# Editing an antibody Fv against a PPOX class probable F420-dependent enzyme

Target, PPOX class probable F420-dependent enzyme (Actinomycetota): MPEPLSAEVRELLARPNPAVIATVRPDGSPVSVATWYLLDGDRILVNMDEGRRRLEWLRQDPRVSLTALAEGDWYTHVSVQGRVVEWRDDEDLADIDRLSRHYGGGAYPNRERRRVSAWIEVEHVHGWGRVAARG

Starting design, an antibody Fv whose heavy chain is marked H: and light chain L:, each numbered sequentially: VH: EVQLVESGGGLVQPGGSLRLSCAASGFTSDDINMHWVRQAPGKGLEWVASIYTEYGITSYADSVKGRFTISADTSKNTAYLQMNSLRAEDTAVYYCARPNDSLLAYLLSLYALQYWGQGTLVTVSS VL: DIQMTQSPSSLSASVGDRVTITCRASQSIRSYLAWYQQKPGKAPKLLIYSASSLQSGVPSRFSGSRSGTDFTLTISSLQPEDFATYYCQQTLIFWSSTFGQGTKVEIK

Structure prediction before any mutation:
């Protein structure tokens, strides 16, 4: 069930923050890696090389956790738990270009590798620091 | 201990070719993330090329595009710079350099070049 | 392309002086800037990353700051071993890095 993003969390997630995404291997083991992300409406867009094993794992188990750290103030951060609900082949590389431009890099340099986009539906949100929930 | 060792520099005529190597040791990563940075005599640092095998990225400064090719052999922890159609203005000490690629360095925006080799001199002269 | 404009190109100072070197980016690079020290015949040495974070083993007299697209390296009390050339580098576009022109610090 989706959880609405507060204005404060939305503002944080809209920035090109460093982020870590965690996924589950077929044997249940957690794996985490650094990633670009983009807040796309109420969903989180990630994009990956088609050959990544993480892509295969997400197709088998769509559960994810993503933590974004405020640039320059890692005591402010937000963790999102959710699942991939939409997939798209990024054939014209438009999605990775959106992410690259968002993070300041212009068009993504590698035009040869195939890429896949995934949209994460947010189920739970936990904020810390400036985005902590009122308690 | 992390070490980067460049080799392959030397004297070459204009229009000639050289291949530089950067051998890395003390790393356990399967990927090679590496920059070539050069310094002409009495001049500042100039970024030349980079390779990030993890992402399939190669990139070049405008001054060398079409003439230089960066590559890597991950099984040997070695990056290469193939320099063709060399010009007098390519005369420089060529350094290889590598960012810290720990997760903490990535999260703190740390593609700053922490590790540098000793440099190898390329002289392009008739 | 991101251009890094460094100033001054050189300066002379005495031991104990406060030294300030500036670097301006042609566009926002947020805090993705590094400072390097280079002594003659040696490879550059990383001093500061992320605009203001001091690299391990670097003396505390070195500091970095940011105001918009302007970045400053400060040596609070110049020592004889600080006699070197200093470079800034943008690290936002990590695959297409750009250096400033350098600032030579000479002892008076």
């Amino acid at each position: 069930m989706p959880e609405p993003l507060s204005a404060e969390v939305r503002e944080l997630l809209a920035r090109p923050n460093p982020a870590v995404i965690a996924t589950v291997r077929p044997d249940g083991s957690p794996v985490s890696v650094a990633t670009w992300y983009l807040l796309d409406g109420d969903r989180i867009l990630v994009n990956m090389d088609e050959g990544r094993r993480r892509l295969e794992w997400l197709r088998q188990d769509p559960r994810v956790s993503l933590t974004a750290l405020a640039e320059g103030d890692w005591y402010t951060h937000v963790s999102v738990q959710g699942r991939v609900v939409e997939w798209r082949d990024d054939e014209d590389l438009a999605d990775i270009d959106r992410l690259s431009r968002h993070y300041g890099g212009g068009a993504y340099p590698n035009r040869e590798r195939r890429r896949v986009s995934a949209w994460i539906e947010v189920e739970h949100v936990h904020g810390w620091g400036r985005v902590a929930a009122r308690g | 201990e992390v070490q980067l060792v460049e080799s392959g520099g030397g004297l070459v005529q204009p229009g000639g070719s050289l291949r530089l190597s950067c051998a890395a040791s003390g790393f356990t990563s399967d990927d090679i993330n590496m920059h070539w940075v050069r310094q002409a005599p009495g001049k500042g640092l100039e970024w030349v090329a980079s390779i990030y095998t993890e992402y399939g990225i190669t990139s070049y400064a405008d001054s060398v595009k079409g003439r230089f090719t960066i590559s890597a052999d991950t099984s040997k922890n070695t990056a290469y710079l193939q320099m063709n159609s060399l010009r007098a203005e390519d005369t420089a000490v060529y350094y290889c350099a590598r960012p810290n690629d720990s997760l903490l360095a990535y999260l703190l925006s740390l593609y700053a070049l922490q590790y540098w080799g000793q440099g190898t001199l390329v002289t392009v002269s008739s | 392309d991101i251009q890094m404009t460094q100033s001054p190109s050189s300066l002379s100072a005495s031991v104990g002086d406060r030294v300030t070197i500036t670097c301006r980016a042609s566009q926002s690079i947020r805090s993705y800037l590094a400072w390097y020290q280079q002594k003659p015949g040696k490879a550059p040495k990383l001093l500061i990353y992320s605009a203001s974070s001091l690299q391990s083993g670097v003396p505390s007299r070195f500091s970095g700051s940011r105001s918009g697209t302007d970045f400053t390296l400060t040596i609070s009390s110049l020592q004889p071993e600080d006699f070197a050339t200093y470079y800034c580098q943008q690290t936002l576009i990590f695959w297409s890095s750009t250096f400033g022109q350098g600032t030579k610090v000479e002892i008076k």

Every structure and every effect on binding described here comes from a structure prediction model's view of the interface, not from a measurement.

## H:Tyr55→Glu / L:Ile93→Val

Relative to the starting design, H:Tyr55→Glu / L:Ile93→Val together seem to favor complex formation with the target, by prediction. H:55 is in CDR-H2, where the tyrosine only grazes target Arg52, Tyr108, Asn110 and Arg113, and the new glutamate sits just as loosely against the same four. L:93 is in CDR-L3, and both isoleucine and valine pack on target Gly105.

The clearer change is next door: H:Glu54 now forms a salt bridge with target Arg52 and packs on it, and its backbone gains an H-bond to target Arg113. A second acid beside target arginines is a plausible help, but the edits came as a pair, so neither can be given the credit. Both are carried forward.

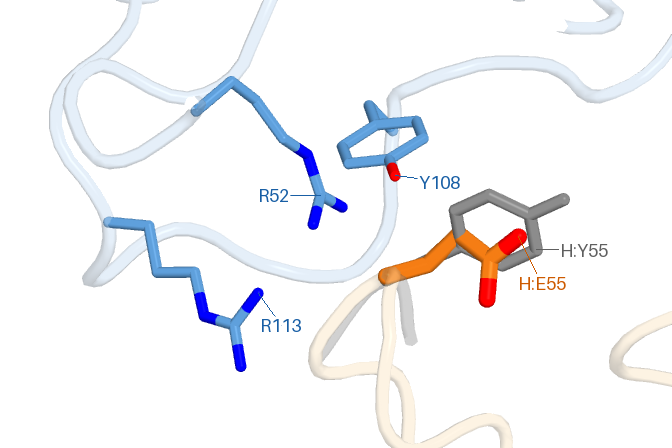
Close-up of H:Tyr55→Glu, with the old side chain in gray, the new one in orange and target Arg52, Tyr108 and Arg113 in blue. Dashes in these pictures mark polar contacts in a single prediction; the text counts only contacts that most of the models share.

## L:Phe94→Trp

The binder with L:Phe94→Trp is predicted to be a hit comparable to the best design so far. This CDR-L3 phenylalanine lies at the edge of target Trp36, touching it only lightly, and the tryptophan has no lasting contact with the target at all.

Elsewhere in the model, H:Glu55 picks up salt bridges with target Arg52 and Arg115 and an H-bond to target Tyr108. You might expect that to show up as a gain, but it doesn't, and the contacts don't say why. Swapping one large aromatic for a larger one probably just matters little here. The edit is not kept, so L:Phe94 stays.

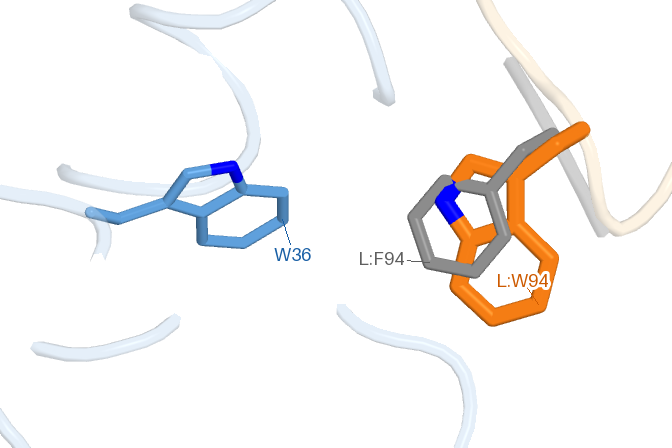
Close-up of L:Phe94→Trp beside target Trp36.

## H:Glu54→Asp

Within the binder, the H:Glu54→Asp change increases the predicted affinity for the target. This is the CDR-H2 residue that bridges to target Arg52. The aspartate keeps that salt bridge, and its backbone keeps H-bonds to target Arg52 and Arg113. What goes is the packing of the longer side chain on Arg52.

Around it, H:Glu55 gains salt bridges with target Arg52 and Arg115 and an H-bond to target Tyr108, while L:Val93 no longer packs on target Gly105. A fair inference is that the shorter acid keeps the useful negative charge while taking up less room beside H:Glu55. This edit joins the best design so far.

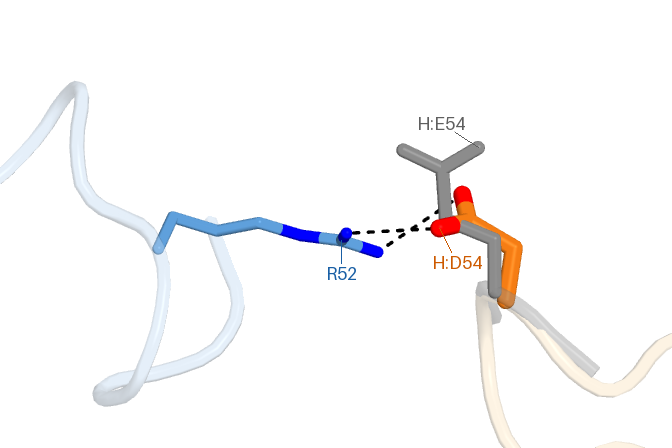
Close-up of H:Glu54→Asp beside target Arg52.

## L:Leu92→Gly

If the binder is given L:Leu92→Gly, it will likely bind the target worse. L:Leu92 is in CDR-L3 and packs on target Gly104, and glycine, with no side chain to offer, loses that contact.

Two light-chain H-bonds in CDR-L1 also vanish: L:Arg30 to the backbone of target Tyr103, and L:Tyr32 to target Glu71. There are new ones, a backbone-to-backbone H-bond between L:Phe94 and target Gly104 and an H-bond from L:Trp95 to target Ser100, but they don't appear to make up the difference. The likely reason is simply the missing nonpolar bulk. Leucine stays.

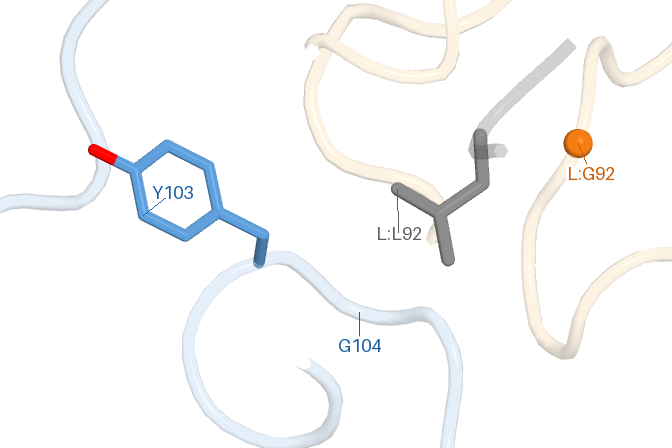
Close-up of L:Leu92→Gly near target Tyr103 and Gly104.

## H:Ile57→Leu

Relative to the best design so far, H:Ile57→Leu seems to disfavor complex formation with the target, as modelled. H:Ile57 sits in CDR-H2 and packs on target Tyr108 and Pro109. The leucine still does so and even reaches target Asn110.

The losses are around it: the backbone of H:Thr53 drops its H-bond to target Arg113, and L:Trp95 stops packing on target Tyr108. Leucine and isoleucine are equally greasy and equal in size, so the difference is probably one of shape. Isoleucine stays.

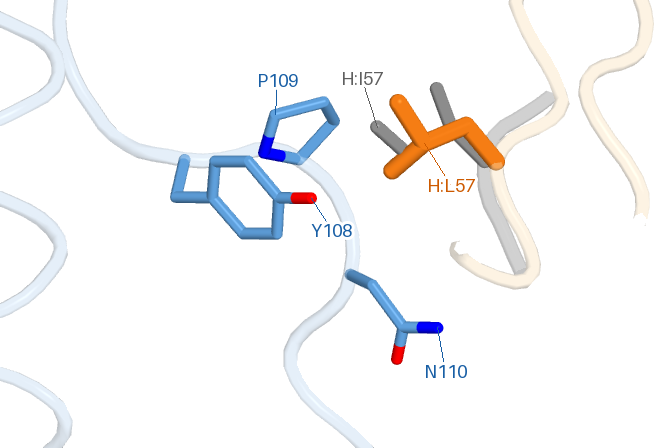
Close-up of H:Ile57→Leu near target Tyr108, Pro109 and Asn110.

## H:Ile57→Lys

The binder with H:Ile57→Lys is predicted to be a far weaker hit than the best design so far. It is the same CDR-H2 position, and the isoleucine being replaced packs on target Tyr108 and Pro109.

With lysine there, the model can't settle on a reliable way of docking the two proteins, so there are no new contacts worth reading. The inference is that a long, charged side chain is a poor replacement for a nonpolar one against a tyrosine and a proline. The edit is dropped.

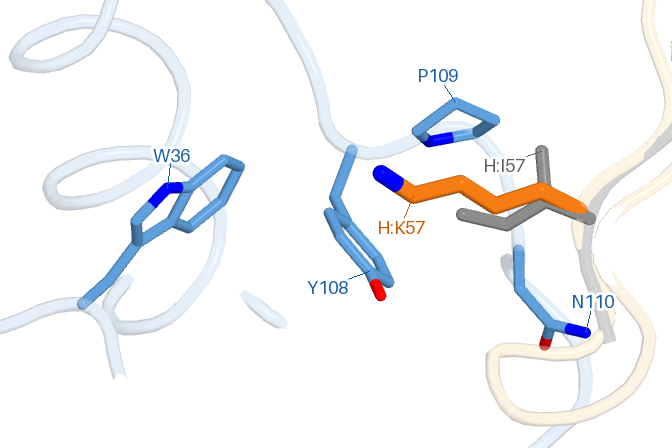
Close-up of H:Ile57→Lys, laid onto the earlier design's pose, near target Trp36, Tyr108, Pro109 and Asn110.

## H:Gly56→Ser

Within the binder, the H:Gly56→Ser change decreases the predicted affinity for the target. H:Gly56 is in CDR-H2, and its backbone H-bonds to target Asn110. Serine's backbone does the same, so the direct contact survives.

However, the backbones of H:Thr53 and H:Asp54 both lose their H-bonds to target Arg113. Glycine is the smallest residue, so perhaps even a small side chain here is enough to shift the loop. Glycine stays.

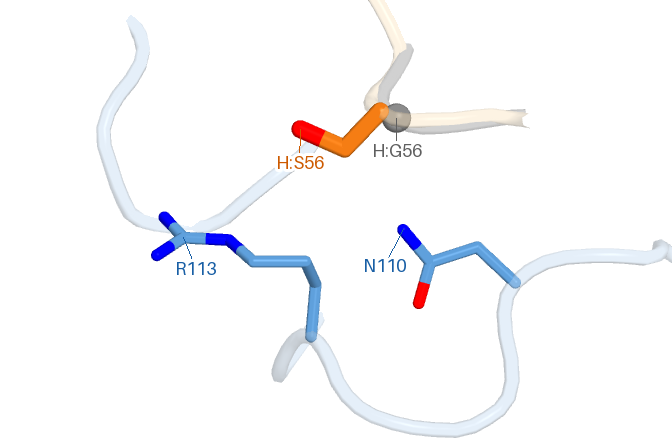
Close-up of H:Gly56→Ser near target Asn110 and Arg113.

## H:Asn100→Ser

If the binder is given H:Asn100→Ser, it will likely bind the target better. This residue is in CDR-H3, yet neither the asparagine nor the serine has a lasting contact with the target, so any benefit must be indirect.

Further along the same loop, H:Leu103 now packs on target Val20, H:Leu107 on target Ala34 and H:Leu110 on target Glu71. In exchange, the H:Asp54 salt bridge with target Arg52 and the L:Tyr32 H-bond to target Glu71 are gone. Perhaps the smaller serine lets the loop settle differently, but the contacts can't prove it. The edit is carried forward.

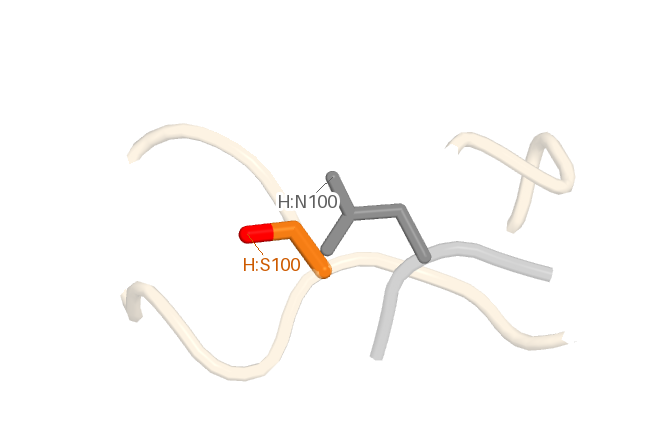
Close-up of H:Asn100→Ser, with no target residue close enough to be drawn.

## H:Leu107→Val / L:Ser50→Thr

Relative to the best design so far, H:Leu107→Val / L:Ser50→Thr together seem to disfavor complex formation with the target in the model. H:Leu107, in CDR-H3, packs on target Pro18 and Ala34, and valine packs on target Val20 and Ala34 instead. L:Ser50, in CDR-L2, just brushes target Gly72, and threonine loses even that.

Three other CDR-H3 leucines let go as well: H:Leu103 from target Val20, H:Leu108 from target Trp74 and H:Leu110 from target Glu71. Valine's shorter side chain may fill this patch less well, but with two edits made at once the blame can't be assigned. Neither is kept.

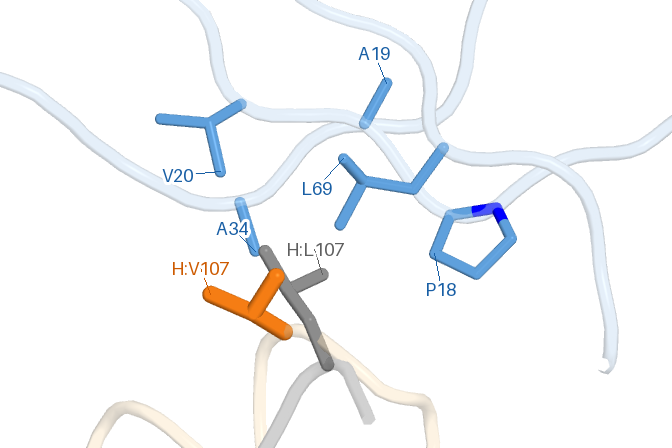
Close-up of H:Leu107→Val near target Pro18, Ala19, Val20, Ala34 and Leu69.

## H:Gly56→Ala

The binder with H:Gly56→Ala is predicted to be a weaker hit than the best design so far. This is the CDR-H2 glycine again, and the backbone H-bond to target Asn110 again survives the edit.

On paper the alanine adds contacts: it packs on target Arg113, and H:Asp54 regains its salt bridge with target Arg52. The prediction is still worse, so counting contacts would mislead you here. As with serine, the added side chain itself is the likeliest problem. Glycine stays.

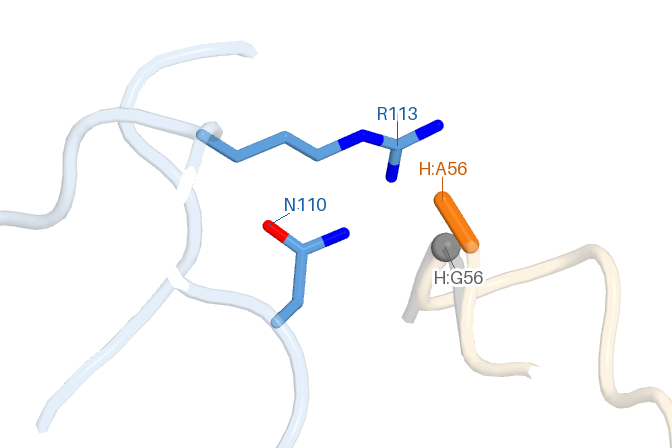
Close-up of H:Gly56→Ala near target Asn110 and Arg113.

## H:Leu108→Asn

Within the binder, the H:Leu108→Asn change decreases the predicted affinity for the target. H:Leu108 is in CDR-H3 and packs on target Trp74, while the asparagine makes no lasting contact.

H:Leu110 also stops packing on target Glu71. The simple reading is that a polar side chain is a poor partner for a large aromatic surface that leucine covers well. Leucine stays.

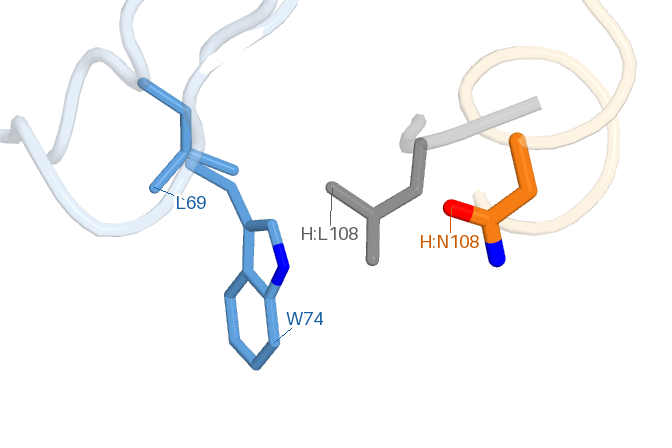
Close-up of H:Leu108→Asn near target Leu69 and Trp74.

## L:Val93→Pro

If the binder is given L:Val93→Pro, it will likely bind the target much worse. In the best design so far, this CDR-L3 valine only skims target Gly104 and Gly105, and the proline does the same.

The damage appears elsewhere: H:Leu103 leaves target Val20, and both H:Leu110 and L:Tyr32 stop packing on target Glu71. A regained salt bridge between H:Asp54 and target Arg52 doesn't rescue it. Proline stiffens the backbone, which may force CDR-L3 out of its preferred shape. Valine stays.

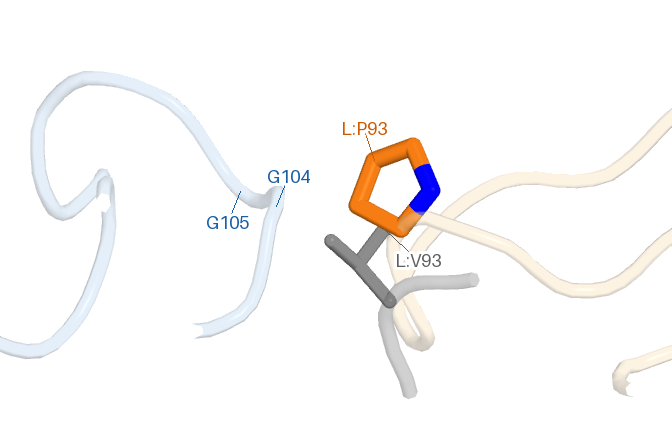
Close-up of L:Val93→Pro near target Gly104 and Gly105.

## H:Asp54→Glu

Relative to the best design so far, H:Asp54→Glu seems to disfavor complex formation with the target, again by prediction. This puts the original CDR-H2 residue back, now alongside H:Ser100. Its backbone H-bonds to target Arg52 and Arg113 remain, and the longer side chain adds a salt bridge with Arg52 and packs on it.

Against that, H:Leu103, H:Leu108 and H:Leu110 lose their packing on target Val20, Trp74 and Glu71. The result agrees with the earlier swap in the other direction: the shorter acid seems to suit this spot, even when the longer one makes more contacts of its own. Aspartate stays.

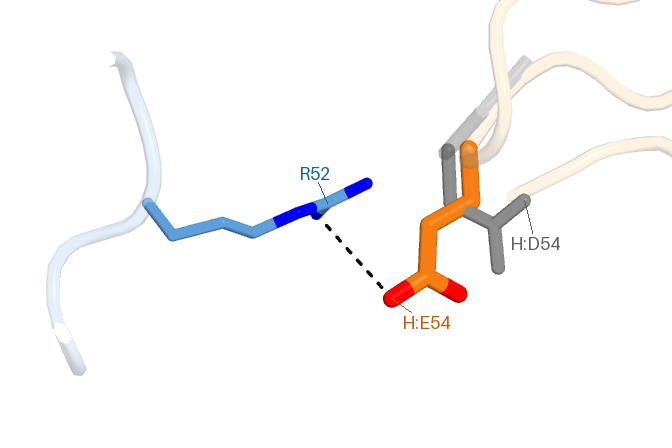
Close-up of H:Asp54→Glu beside target Arg52.

## H:Tyr106→Asn

The binder with H:Tyr106→Asn is predicted to be a weaker hit than the best design so far. H:Tyr106, in CDR-H3, packs on target Ala34, and the asparagine doesn't hold on to it.

H:Leu107 also comes away from target Ala34, and L:Phe94 from target Trp36. Asparagine is smaller and more polar than tyrosine, so it probably covers this nonpolar spot poorly. Tyrosine stays.

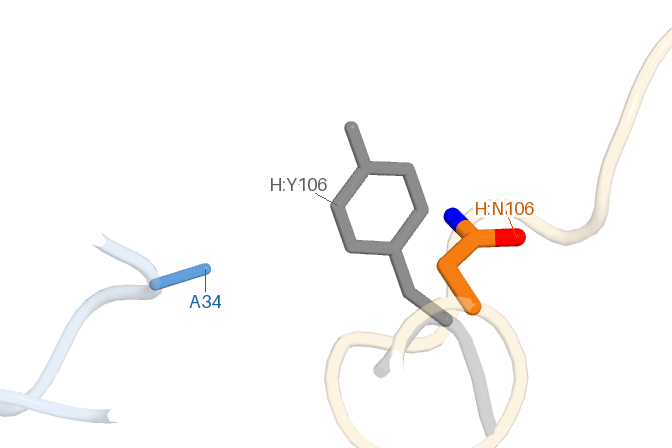
Close-up of H:Tyr106→Asn near target Ala34.

## The overall best design

The best design overall carries H:Tyr55→Glu, L:Ile93→Val, H:Glu54→Asp and H:Asn100→Ser. It is predicted to be far better than the starting design, with a confidently modelled interface.

Final design: VH: EVQLVESGGGLVQPGGSLRLSCAASGFTSDDINMHWVRQAPGKGLEWVASIYTDEGITSYADSVKGRFTISADTSKNTAYLQMNSLRAEDTAVYYCARPSDSLLAYLLSLYALQYWGQGTLVTVSS VL: DIQMTQSPSSLSASVGDRVTITCRASQSIRSYLAWYQQKPGKAPKLLIYSASSLQSGVPSRFSGSRSGTDFTLTISSLQPEDFATYYCQQTLVFWSSTFGQGTKVEIK

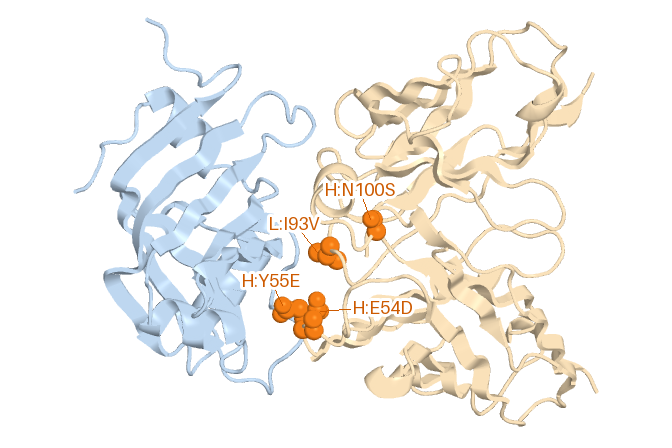
The whole final complex, with the target in pale blue, the binder in pale orange and the side chains that differ from the start as orange spheres.

## What this target wants from a binder

The predictions favor a CDR-H2 that puts acids beside target Arg52 and Arg115. At H:54 the short acid, aspartate, comes out ahead of glutamate in both directions tested. Glutamate at H:55 looks useful in the final model, bridging to both arginines, but it arrived together with L:Ile93→Val, so its own share is unknown. H:56 favors glycine, since both serine and alanine are predicted to be worse. H:57 favors isoleucine against target Tyr108 and Pro109: leucine costs something, and lysine costs a great deal.

In CDR-H3, keep the nonpolar surface. H:Leu108 covers target Trp74 and H:Tyr106 covers target Ala34, and asparagine is a poor swap for either. H:Leu107 probably belongs with them, though its only test was shared with a second edit. H:Leu103 and H:Leu110 also pack on the target but were never changed themselves. Serine at H:100 is favored without touching the target, a reminder that loop residues can matter indirectly.

In the light chain, L:92 wants leucine's bulk rather than glycine, L:93 should not be proline, and L:94 tolerates either phenylalanine or tryptophan. L:Arg30, with its salt bridge to target Glu71, and L:Trp95, packed against target Trp36, Gly105, Tyr108 and Pro109, look worth keeping, though neither was tested.

Above all, avoid side chains on the H:56 glycine, charge at H:57 and polar replacements among the CDR-H3 residues that pack on the target. And don't judge an edit by its own contacts alone, because several that kept or added them were still predicted to be worse.